# Recognition of a BIG2 domain-containing protein by an antibody Fv

The target, a BIG2 domain-containing protein from Lactobacillales: MQRQAKIGSSGEVISPESVALNKTTLSLVVGSTETLVATILPANATNKNVTWSSSDSTIATVDTKGKVVAVKAGTTEITVNTVDGNKSAKCTLTVNEL

The starting Fv, with its heavy and light variable domains: VH: EVQLVQSGAEVKKPGESLKISCKGSGYSLNGIWVGWVRQMPGKGLEWMGMIYPGVSRAYYSEKFKVQVTISADKSISTAYLQWSSLKASDTAMYYCARPGEEGDNYLLYWGQGTLVTVSS VL: DIVMTQTPLSLSVTPGQPASISCRSSQSALDDDGIYSLHWYLQKPGQSPQLLIYEASNRASGVPDRFSGSGSGTDFTLKISRVEAEDVGVYYCMQKRGVLYTFGQGTKVEIK

Predicted complex (target, then binder):
């Protein structure tokens, strides 16, 4: 028997099935920024919160809104994960010197 | 509240070394760029370079990359600008500055300036 | 190399009258996010520079609404609708590209 979580008085929880990034590859010059955009499906998922990480934050950092800051030449991977269900998507970032 | 507090004015002779400081308070400097700006007497603002203290990675404008050294001590939230051998032409006001938030592309917080005078 | 050209370099204004300062860049200020990395600063006499306008048209916190910025591409304008005595100082545009920040020459604004 499958159990469904309830939220509040009348709604059902709709869990994310997938997340996608607007870019799966990205090239930046040191000191540049770019904001990655995550799209969660289904669009009516109850919890659309995500977390962001960089595999090497010495190369590039990412904030809670998906804003990437390029710090040092190299390659890193930016990952977004849904809080509910830990669905993930990745962007390979190459940072070049100016 | 974020503040950048610079070391005091300096009077030096040509050939002397100097290291001036910019201490951040109200925020850790580890996650933010800190830049240095020169203003010669009666002249405009010139970008010298910047450092990301969390990685200790400094970048310089072409004009200044052999003239100065930019460094940081992240344990005390302090960035430095250093000369190994001052010239009279180094007489100027020196400002440190940083963005408001990580990733902002504009400078929001400025130090009060450090006046460096180099004369015989 | 980016060259930032401000005109005029000096401006003498009757109190209450408008002022307009132009900033022209040798390269587009548009970044990859579609945001102009073109900003305006005021350095009042004896003070550190302070941010007035960021990203071409946004007023920084506490900046009076008589200041406005506009422009696109390589051409940008700062306007002061009614110059007041406290507006005296040197105005700089600045463009960021990567780790390089380039200031214009400055425009000195005085009251006559």
């Amino acid at each position: 028997m499958q159990r469904q979580a309830k939220i509040g008085s009348s709604g059902e929880v709709i869990s994310p099935e997938s997340v996608a990034l607007n870019k799966t590859t990205l090239s930046l010059v040191v000191g540049s920024t770019e904001t990655l955009v995550a799209t969660i499906l289904p669009a009516n998922a109850t919890n659309k919160n995500v977390t962001w990480s960089s595999s090497d934050s010495t190369i590039a950092t990412v904030d809670t809104k998906g804003k990437v800051v390029a710090v040092k030449a190299g390659t890193t991977e930016i990952t977004v994960n849904t809080v509910d269900g830990n669905k993930s998507a990745k962007c390979t970032l190459t940072v070049n010197e100016l | 509240e974020v503040q950048l507090v610079q070391s005091g004015a300096e009077v030096k002779k040509p050939g002397e070394s100097l290291k001036i400081s910019c201490k951040g308070s109200g925020y850790s400097l580890n996650g933010i760029w800190v830049g240095w700006v020169r203003q010669m007497p009666g002249k405009g603002l010139e970008w010298m370079g910047m450092i990301y203290p969390g990685v200790s990675r400094a970048y310089y404008s072409e004009k200044f990359k052999v003239q100065v050294t930019i460094s940081a001590d992240k344990s005390i939230s302090t960035a430095y600008l250093q000369w190994s051998s001052l010239k009279a032409s180094d007489t100027a006001m020196y400002y440190c500055a940083r963005p408001g938030e990580e990733g902002d592309n504009y400078l929001l917080y400025w130090g009060q300036g450090t006046l460096v005078t180099v004369s015989s | 190399d980016i060259v930032m050209t401000q005109t005029p370099l000096s401006l003498s204004v009757t109190p209450g009258q408008p002022a307009s300062i132009s900033c022209r860049s040798s390269q587009s200020a548009l970044d990859d996010d579609g945001i102009y990395s073109l900003h305006w600063y005021l350095q009042k006499p004896g003070q550190s520079p302070q941010l007035l306008i960021y990203e071409a048209s946004n007023r920084a916190s506490g900046v009076p609404d008589r200041f406005s910025g506009s422009g696109s591409g390589t051409d940008f304008t700062l306007k002061i609708s009614r110059v007041e005595a406290e507006d005296v100082g040197v105005y700089y545009c600045m463009q960021k590209r990567g780790v390089l920040y380039t200031f214009g020459q400055g425009t000195k604004v005085e009251i006559k």

The site combines nonpolar side chains (target Val30, Val69, Val71 and Leu98) with polar ones such as Thr61 and Lys67, and with accessible backbone around Gly31. In the starting complex, heavy Trp33, Tyr52, Val55 and Tyr59 gather around target Val71, while light CDR3 meets target Val30, Gly31 and Leu98. Numbering is sequential along each chain and follows no antibody scheme.

Every structure and effect described here rests on computational prediction, not measurement. Each mutant is made from, and compared with, the best design so far, called the reference.

## 1. Light D33N/V99L

Light D33N/V99L is predicted to be a far worse binder. In the reference, light Asp33 in CDR1 hydrogen-bonds to the backbone of target Thr35 but lies against the like-charged Glu34. Light Val99 in CDR3 rests on target Val30, and their backbones share a hydrogen bond. The mutant has no reliable modelled pose, and the two replacements cannot be judged separately here.

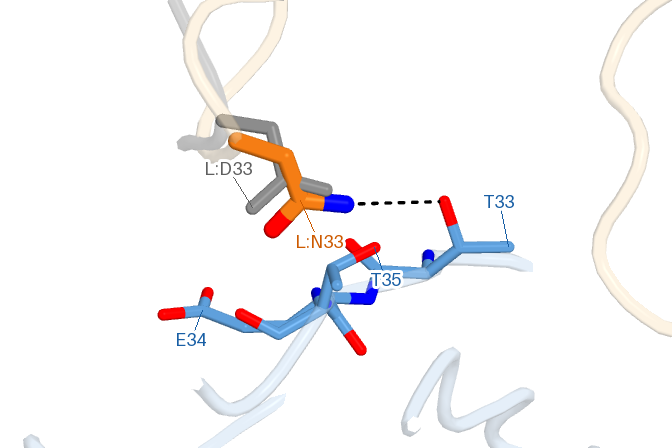
Light D33N beside target Thr33, Glu34 and Thr35, with the old side chain gray, the new one orange and target residues blue. The close-ups each come from a single predicted structure, whose polar contacts are dashed; the text follows the consensus of the predictions, so the two can differ.

## 2. Heavy I32T

The predicted effect of heavy I32T on affinity is beneficial. Neither side chain at this CDR1 position touches the target steadily, so the effect is presumably indirect. Heavy Trp33 gains contact with target Gly31, and heavy Tyr52 now meets target Val69 and hydrogen-bonds to Thr61. In exchange, heavy Arg57 loses its salt bridge to target Glu97, and heavy Glu102 and Gly103 lose hydrogen bonds to target Thr61 and Lys67, respectively. This mutant becomes the reference.

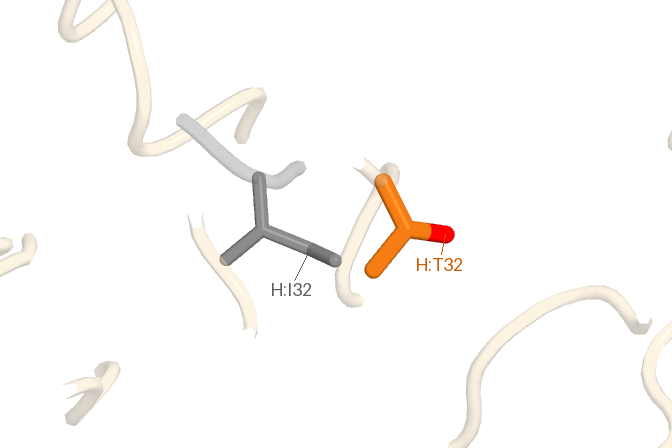
Heavy I32T, with no target residue near enough to be drawn.

## 3. Light D33N

The light D33N change is expected to be neutral for binding. Light Asp33 has no steady contact in the present reference, and asparagine only grazes target Glu34, so there is probably little repulsion to relieve. This casts suspicion on V99L in the first mutant, although the backgrounds differ. Aspartate is retained.

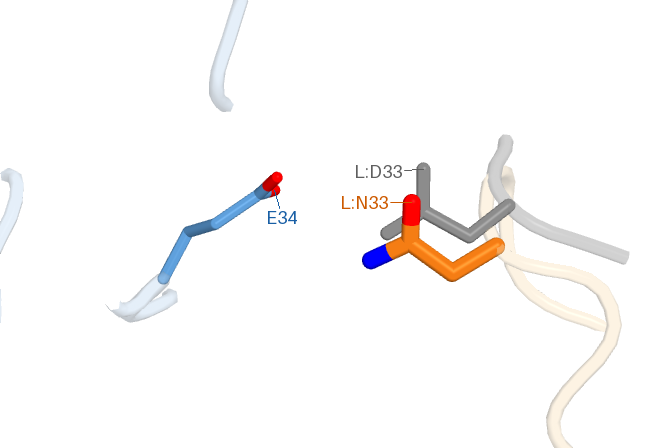
Light D33N beside target Glu34.

## 4. Light G98V

Once light G98V is in the sequence, predicted affinity is far lower. Light Gly98 in CDR3 lies just within reach of target Val29, Val30 and Leu98; with valine, the Fv cannot be placed with confidence. A branched side chain may crowd this close approach or disfavor a backbone shape that glycine allows.

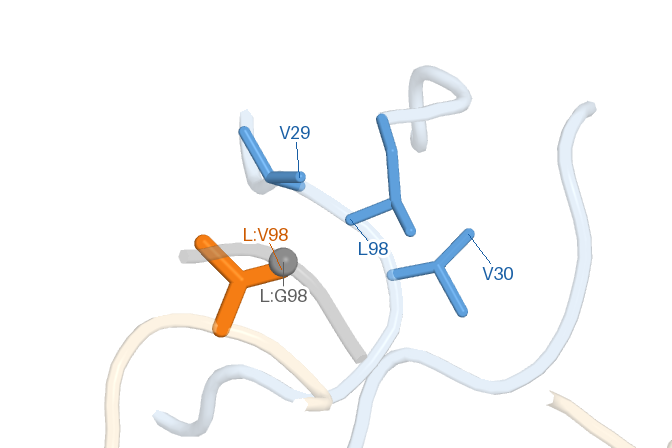
Light G98V with target Val29, Val30 and Leu98.

## 5. Heavy V55T

Heavy V55T is probably a neutral change, by prediction. Heavy Val55 in CDR2 lies against target Thr58 and Val71, and threonine keeps only the Val71 contact. The two side chains have nearly the same shape, which may matter more here than polarity. The reference keeps valine.

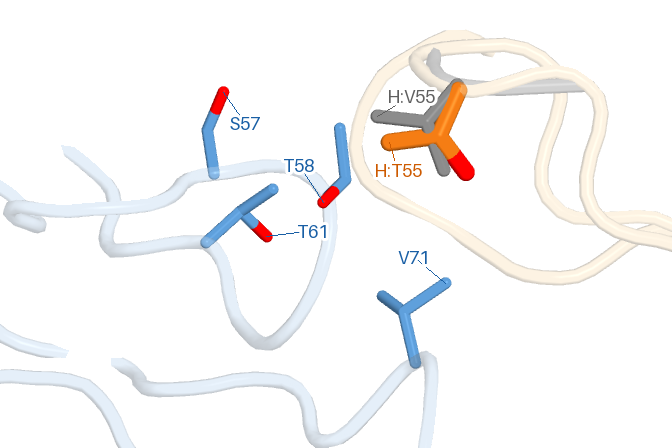
Heavy V55T with target Ser57, Thr58, Thr61 and Val71.

## 6. Heavy Y52Q

The computed effect of heavy Y52Q on affinity is strongly detrimental. Heavy Tyr52 in CDR2 spreads its ring over target Thr61, Val69 and Val71 and hydrogen-bonds to Thr61. The mutant yields no dependable pose. Glutamine can form hydrogen bonds, but probably cannot reproduce the reach and broad nonpolar face of tyrosine.

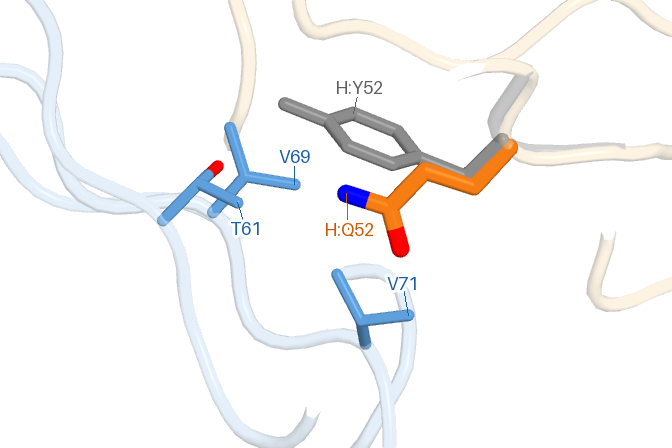
Heavy Y52Q laid onto the reference pose, with target Thr61, Val69 and Val71.

## 7. Heavy T32S/Y52F

The heavy T32S/Y52F change is predicted to hurt binding severely. Serine removes a methyl group from heavy Thr32, which has no steady target contact, while phenylalanine removes the hydroxyl with which heavy Tyr52 can bond to target Thr61. No well-defined complex emerges. The hydroxyl is the more obvious suspect, but this pair does not isolate it.

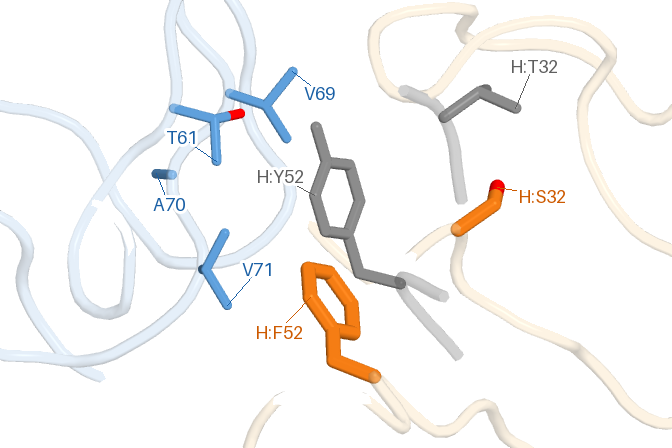
Heavy T32S/Y52F with target Thr61, Val69, Ala70 and Val71.

## 8. Heavy Y52F

With heavy Y52F alone in the sequence, affinity is expected to be far lower. Phenylalanine preserves the ring that covers target Thr61, Val69 and Val71, yet the pose becomes uncertain. This reference therefore seems to depend on the hydrogen bond to Thr61, and Y52F suffices to account for the preceding result.

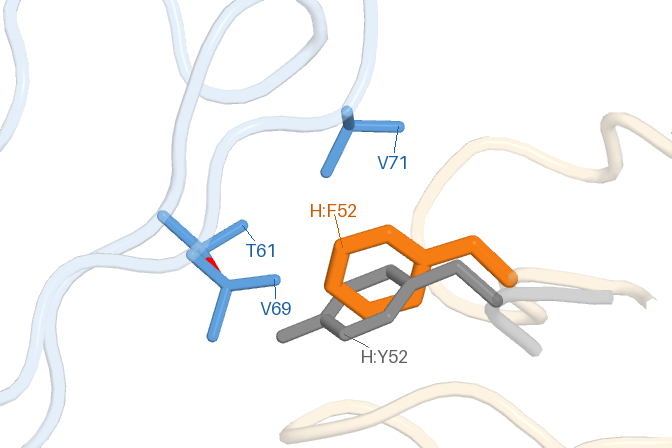
Heavy Y52F superimposed on the reference pose, beside target Thr61, Val69 and Val71.

## 9. Heavy W33V/G100Q

Heavy W33V/G100Q is modelled as a worse binder. Heavy Trp33 in CDR1 rests on target Gly31 and Val71, whereas valine makes no steady contact; heavy position 100 in CDR3 makes none before or after. The pose shifts: heavy Tyr52 loses its bond to target Thr61 and its contact with Val69, and heavy Arg57 leaves target Val71 for the Glu97 salt bridge. Heavy Gly103 regains its bond to target Lys67, and light Asp32 nears the like-charged target Glu34. Loss of the ring is a plausible cause, though G100Q may contribute.

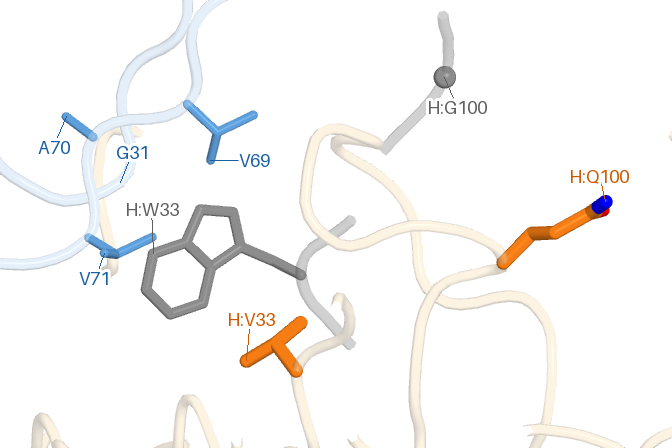
Heavy W33V/G100Q with target Gly31, Val69, Ala70 and Val71.

## 10. Heavy Y52F/light V99I

The expected effect of heavy Y52F/light V99I on affinity is highly detrimental. In the reference, heavy Tyr52 bonds to target Thr61 and light Val99 sits against target Val30; the mutant has no trustworthy pose. Because Y52F is so damaging alone in this background, the result says little about isoleucine.

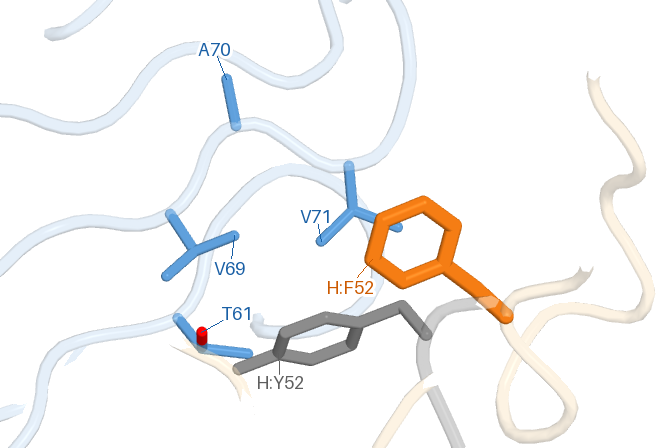
Heavy Y52F with target Thr61, Val69, Ala70 and Val71.

## 11. Heavy E101M

The heavy E101M change is computed to be neutral for binding. Heavy Glu101 in CDR3 only brushes target Lys67, while the methionine mutant forms a backbone hydrogen bond to it. Such a bond needs no particular side chain, and the negative charge appears dispensable. Glutamate stays.

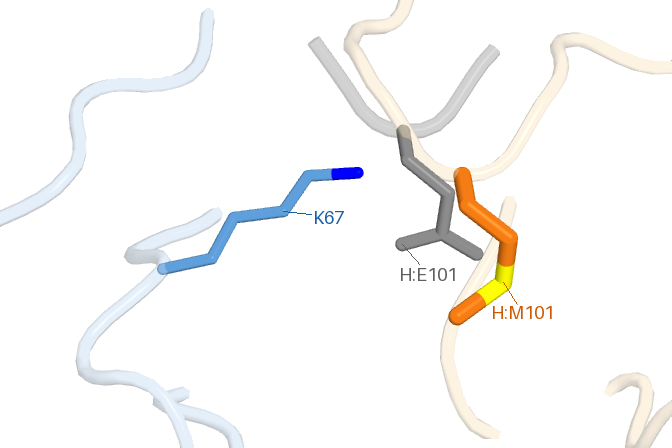
Heavy E101M beside target Lys67.

## 12. Light K96L

Once light K96L is introduced, predicted affinity falls steeply. Light Lys96 in CDR3 donates a hydrogen bond to the backbone of target Gly31. The leucine side chain is shorter and has no donor, and the mutant finds no convincing pose. The lysine probably helps to anchor the light chain.

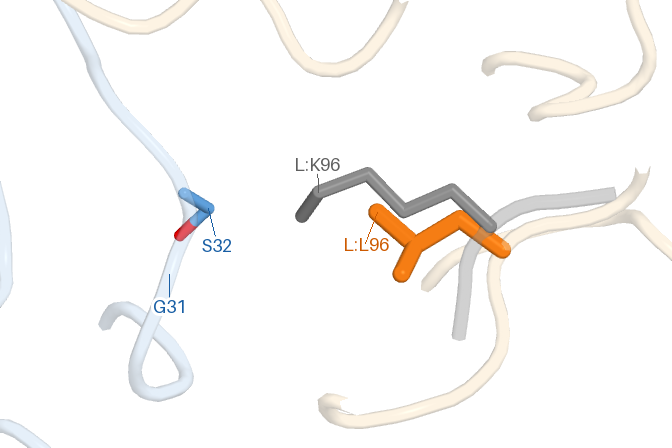
Light K96L laid onto the reference pose, with target Gly31 and Ser32.

## 13. Heavy Y52F/D104T

Heavy Y52F/D104T is expected to be a much worse binder. Besides removing the hydroxyl that bonds to target Thr61, it replaces heavy Asp104 in CDR3, which lightly touches target Gly31 and Thr33. The pose is again unresolved. D104T does not rescue Y52F, and its own effect remains unknown.

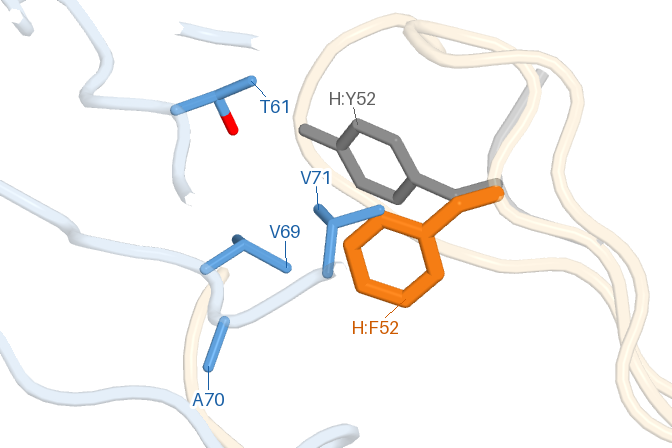
Heavy Y52F superimposed on the reference pose, with target Thr61, Val69, Ala70 and Val71.

## 14. Heavy W33S

The modelled effect of heavy W33S on affinity is severely detrimental. The indole of heavy Trp33 covers target Gly31 and Val71, and with serine no reliable complex is found. Together with the valine-containing mutant, this suggests that small side chains cannot span the gap to the target.

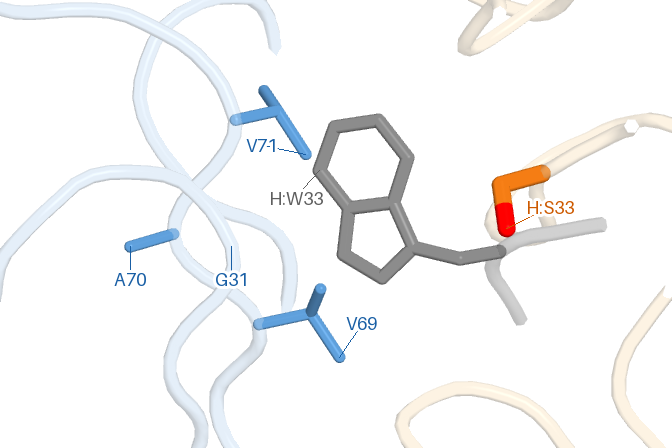
Heavy W33S with target Gly31, Val69, Ala70 and Val71.

## 15. Heavy R57Q/G103T

The heavy R57Q/G103T change is predicted to help binding. Heavy Arg57 in CDR2 lies against target Val71 and Lys72; glutamine keeps only the Val71 contact and removes a positive charge from beside the lysine. In CDR3, heavy Gly103 has no steady contact, whereas threonine just reaches target Lys67. Reduced repulsion or a stiffer loop could explain the gain, but neither replacement is tested alone. Both enter the reference.

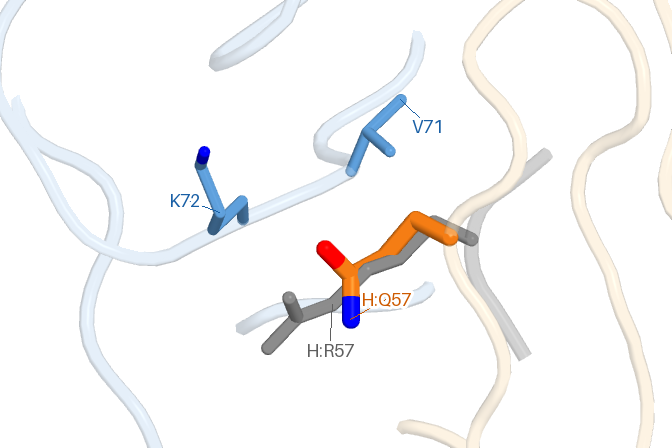
Heavy R57Q with target Val71 and Lys72.

## 16. Heavy Y52F

With heavy Y52F in this new sequence, computed affinity is about unchanged. Phenylalanine loses the hydrogen bond to target Thr61 but still covers Thr61, Val69 and Val71. The contrast with mutant 8 suggests that R57Q/G103T steadies the complex enough to make the hydroxyl dispensable: the value of a hydrogen bond depends on the rest of the interface. Tyrosine is retained.

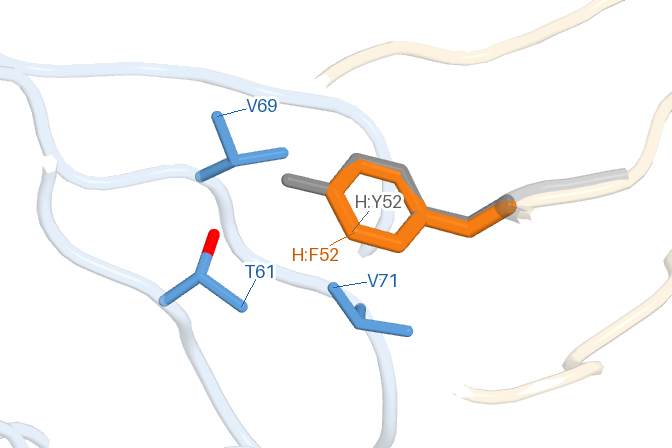
Heavy Y52F beside target Thr61, Val69 and Val71.

## 17. Heavy W33F

Heavy W33F is predicted to be a better binder. Heavy Trp33 by now touches target Gly31, Val69 and Val71, and phenylalanine keeps the first two. Elsewhere, the backbone of heavy Gly31 gains a hydrogen bond to target Lys67, and heavy Asp104 settles against target Ser32 and bonds to the backbone of Thr33. Heavy Val55 loses contact with target Thr58. A smaller ring may preserve the packing that valine and serine cannot supply while letting nearby loops approach. This mutant becomes the reference.

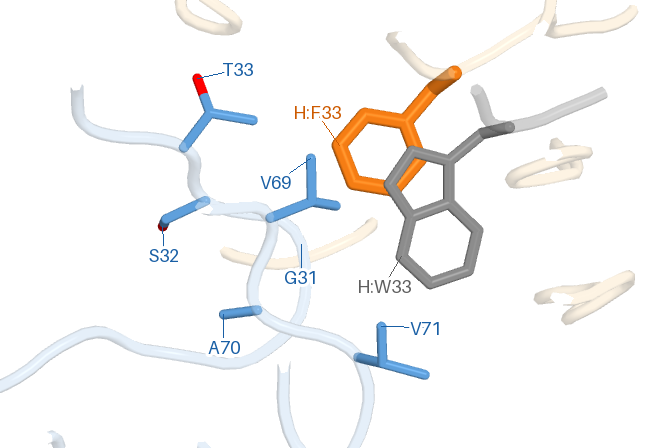
Heavy W33F with target Gly31, Ser32, Thr33, Val69, Ala70 and Val71.

## 18. Light V99T

No effect on affinity is expected from light V99T. Threonine rests on target Val30 as light Val99 does, suggesting that a small branched shape is sufficient even with a hydroxyl. The reference keeps valine.

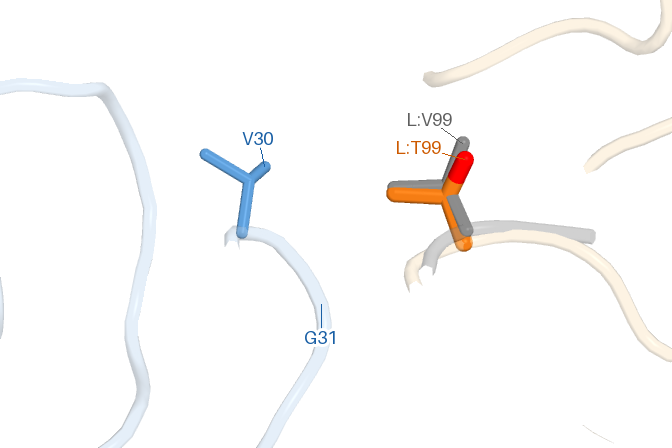
Light V99T with target Val30 and Gly31.

## The final design and what the target favors

The best design carries heavy I32T/W33F/R57Q/G103T with an unchanged light chain, and is predicted to bind far better than the starting Fv, in a confidently modelled pose.

Its sequence: VH: EVQLVQSGAEVKKPGESLKISCKGSGYSLNGTFVGWVRQMPGKGLEWMGMIYPGVSQAYYSEKFKVQVTISADKSISTAYLQWSSLKASDTAMYYCARPGEETDNYLLYWGQGTLVTVSS VL: DIVMTQTPLSLSVTPGQPASISCRSSQSALDDDGIYSLHWYLQKPGQSPQLLIYEASNRASGVPDRFSGSGSGTDFTLKISRVEAEDVGVYYCMQKRGVLYTFGQGTKVEIK

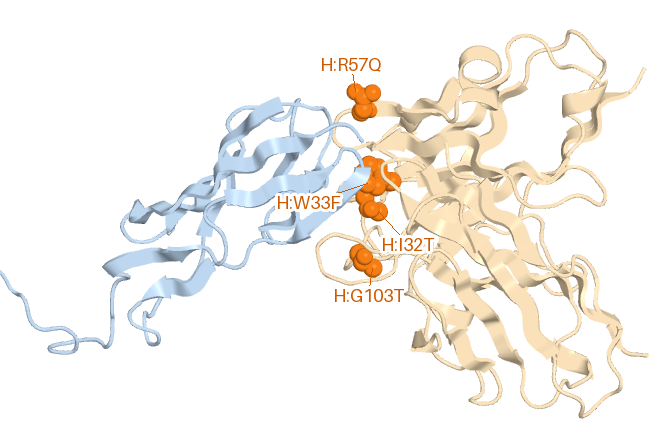
The whole final complex, with the target pale blue, the binder pale orange and side chains that differ from the start as orange spheres.

The predictions favor aromatic side chains over the target's valines. Heavy Phe33 covers target Gly31 and Val69, heavy Tyr52 covers target Thr61, Val69 and Val71, and heavy Tyr59 rests on target Val30 while bonding to the backbone of Val71. Phenylalanine is preferred to tryptophan at heavy 33, and tyrosine is the safer choice at heavy 52, since its hydroxyl is dispensable only after R57Q/G103T. Around the rings, valine or threonine serves at heavy 55, against target Val71, and at light 99, against target Val30.

Hydrogen bonds surround this nonpolar center: light Lys96 reaches the backbone of target Gly31, heavy Asp104 reaches target Thr33, and the backbones of heavy Gly31 and Glu101 reach target Lys67. The predictions also favor heavy Thr32, apparently as indirect support, and heavy Gln57 and Thr103 as a pair. They disfavor a small side chain at heavy 33, glutamine in place of the ring at heavy 52, a nonpolar substitute for the donor at light 96, and a branched side chain in place of light Gly98.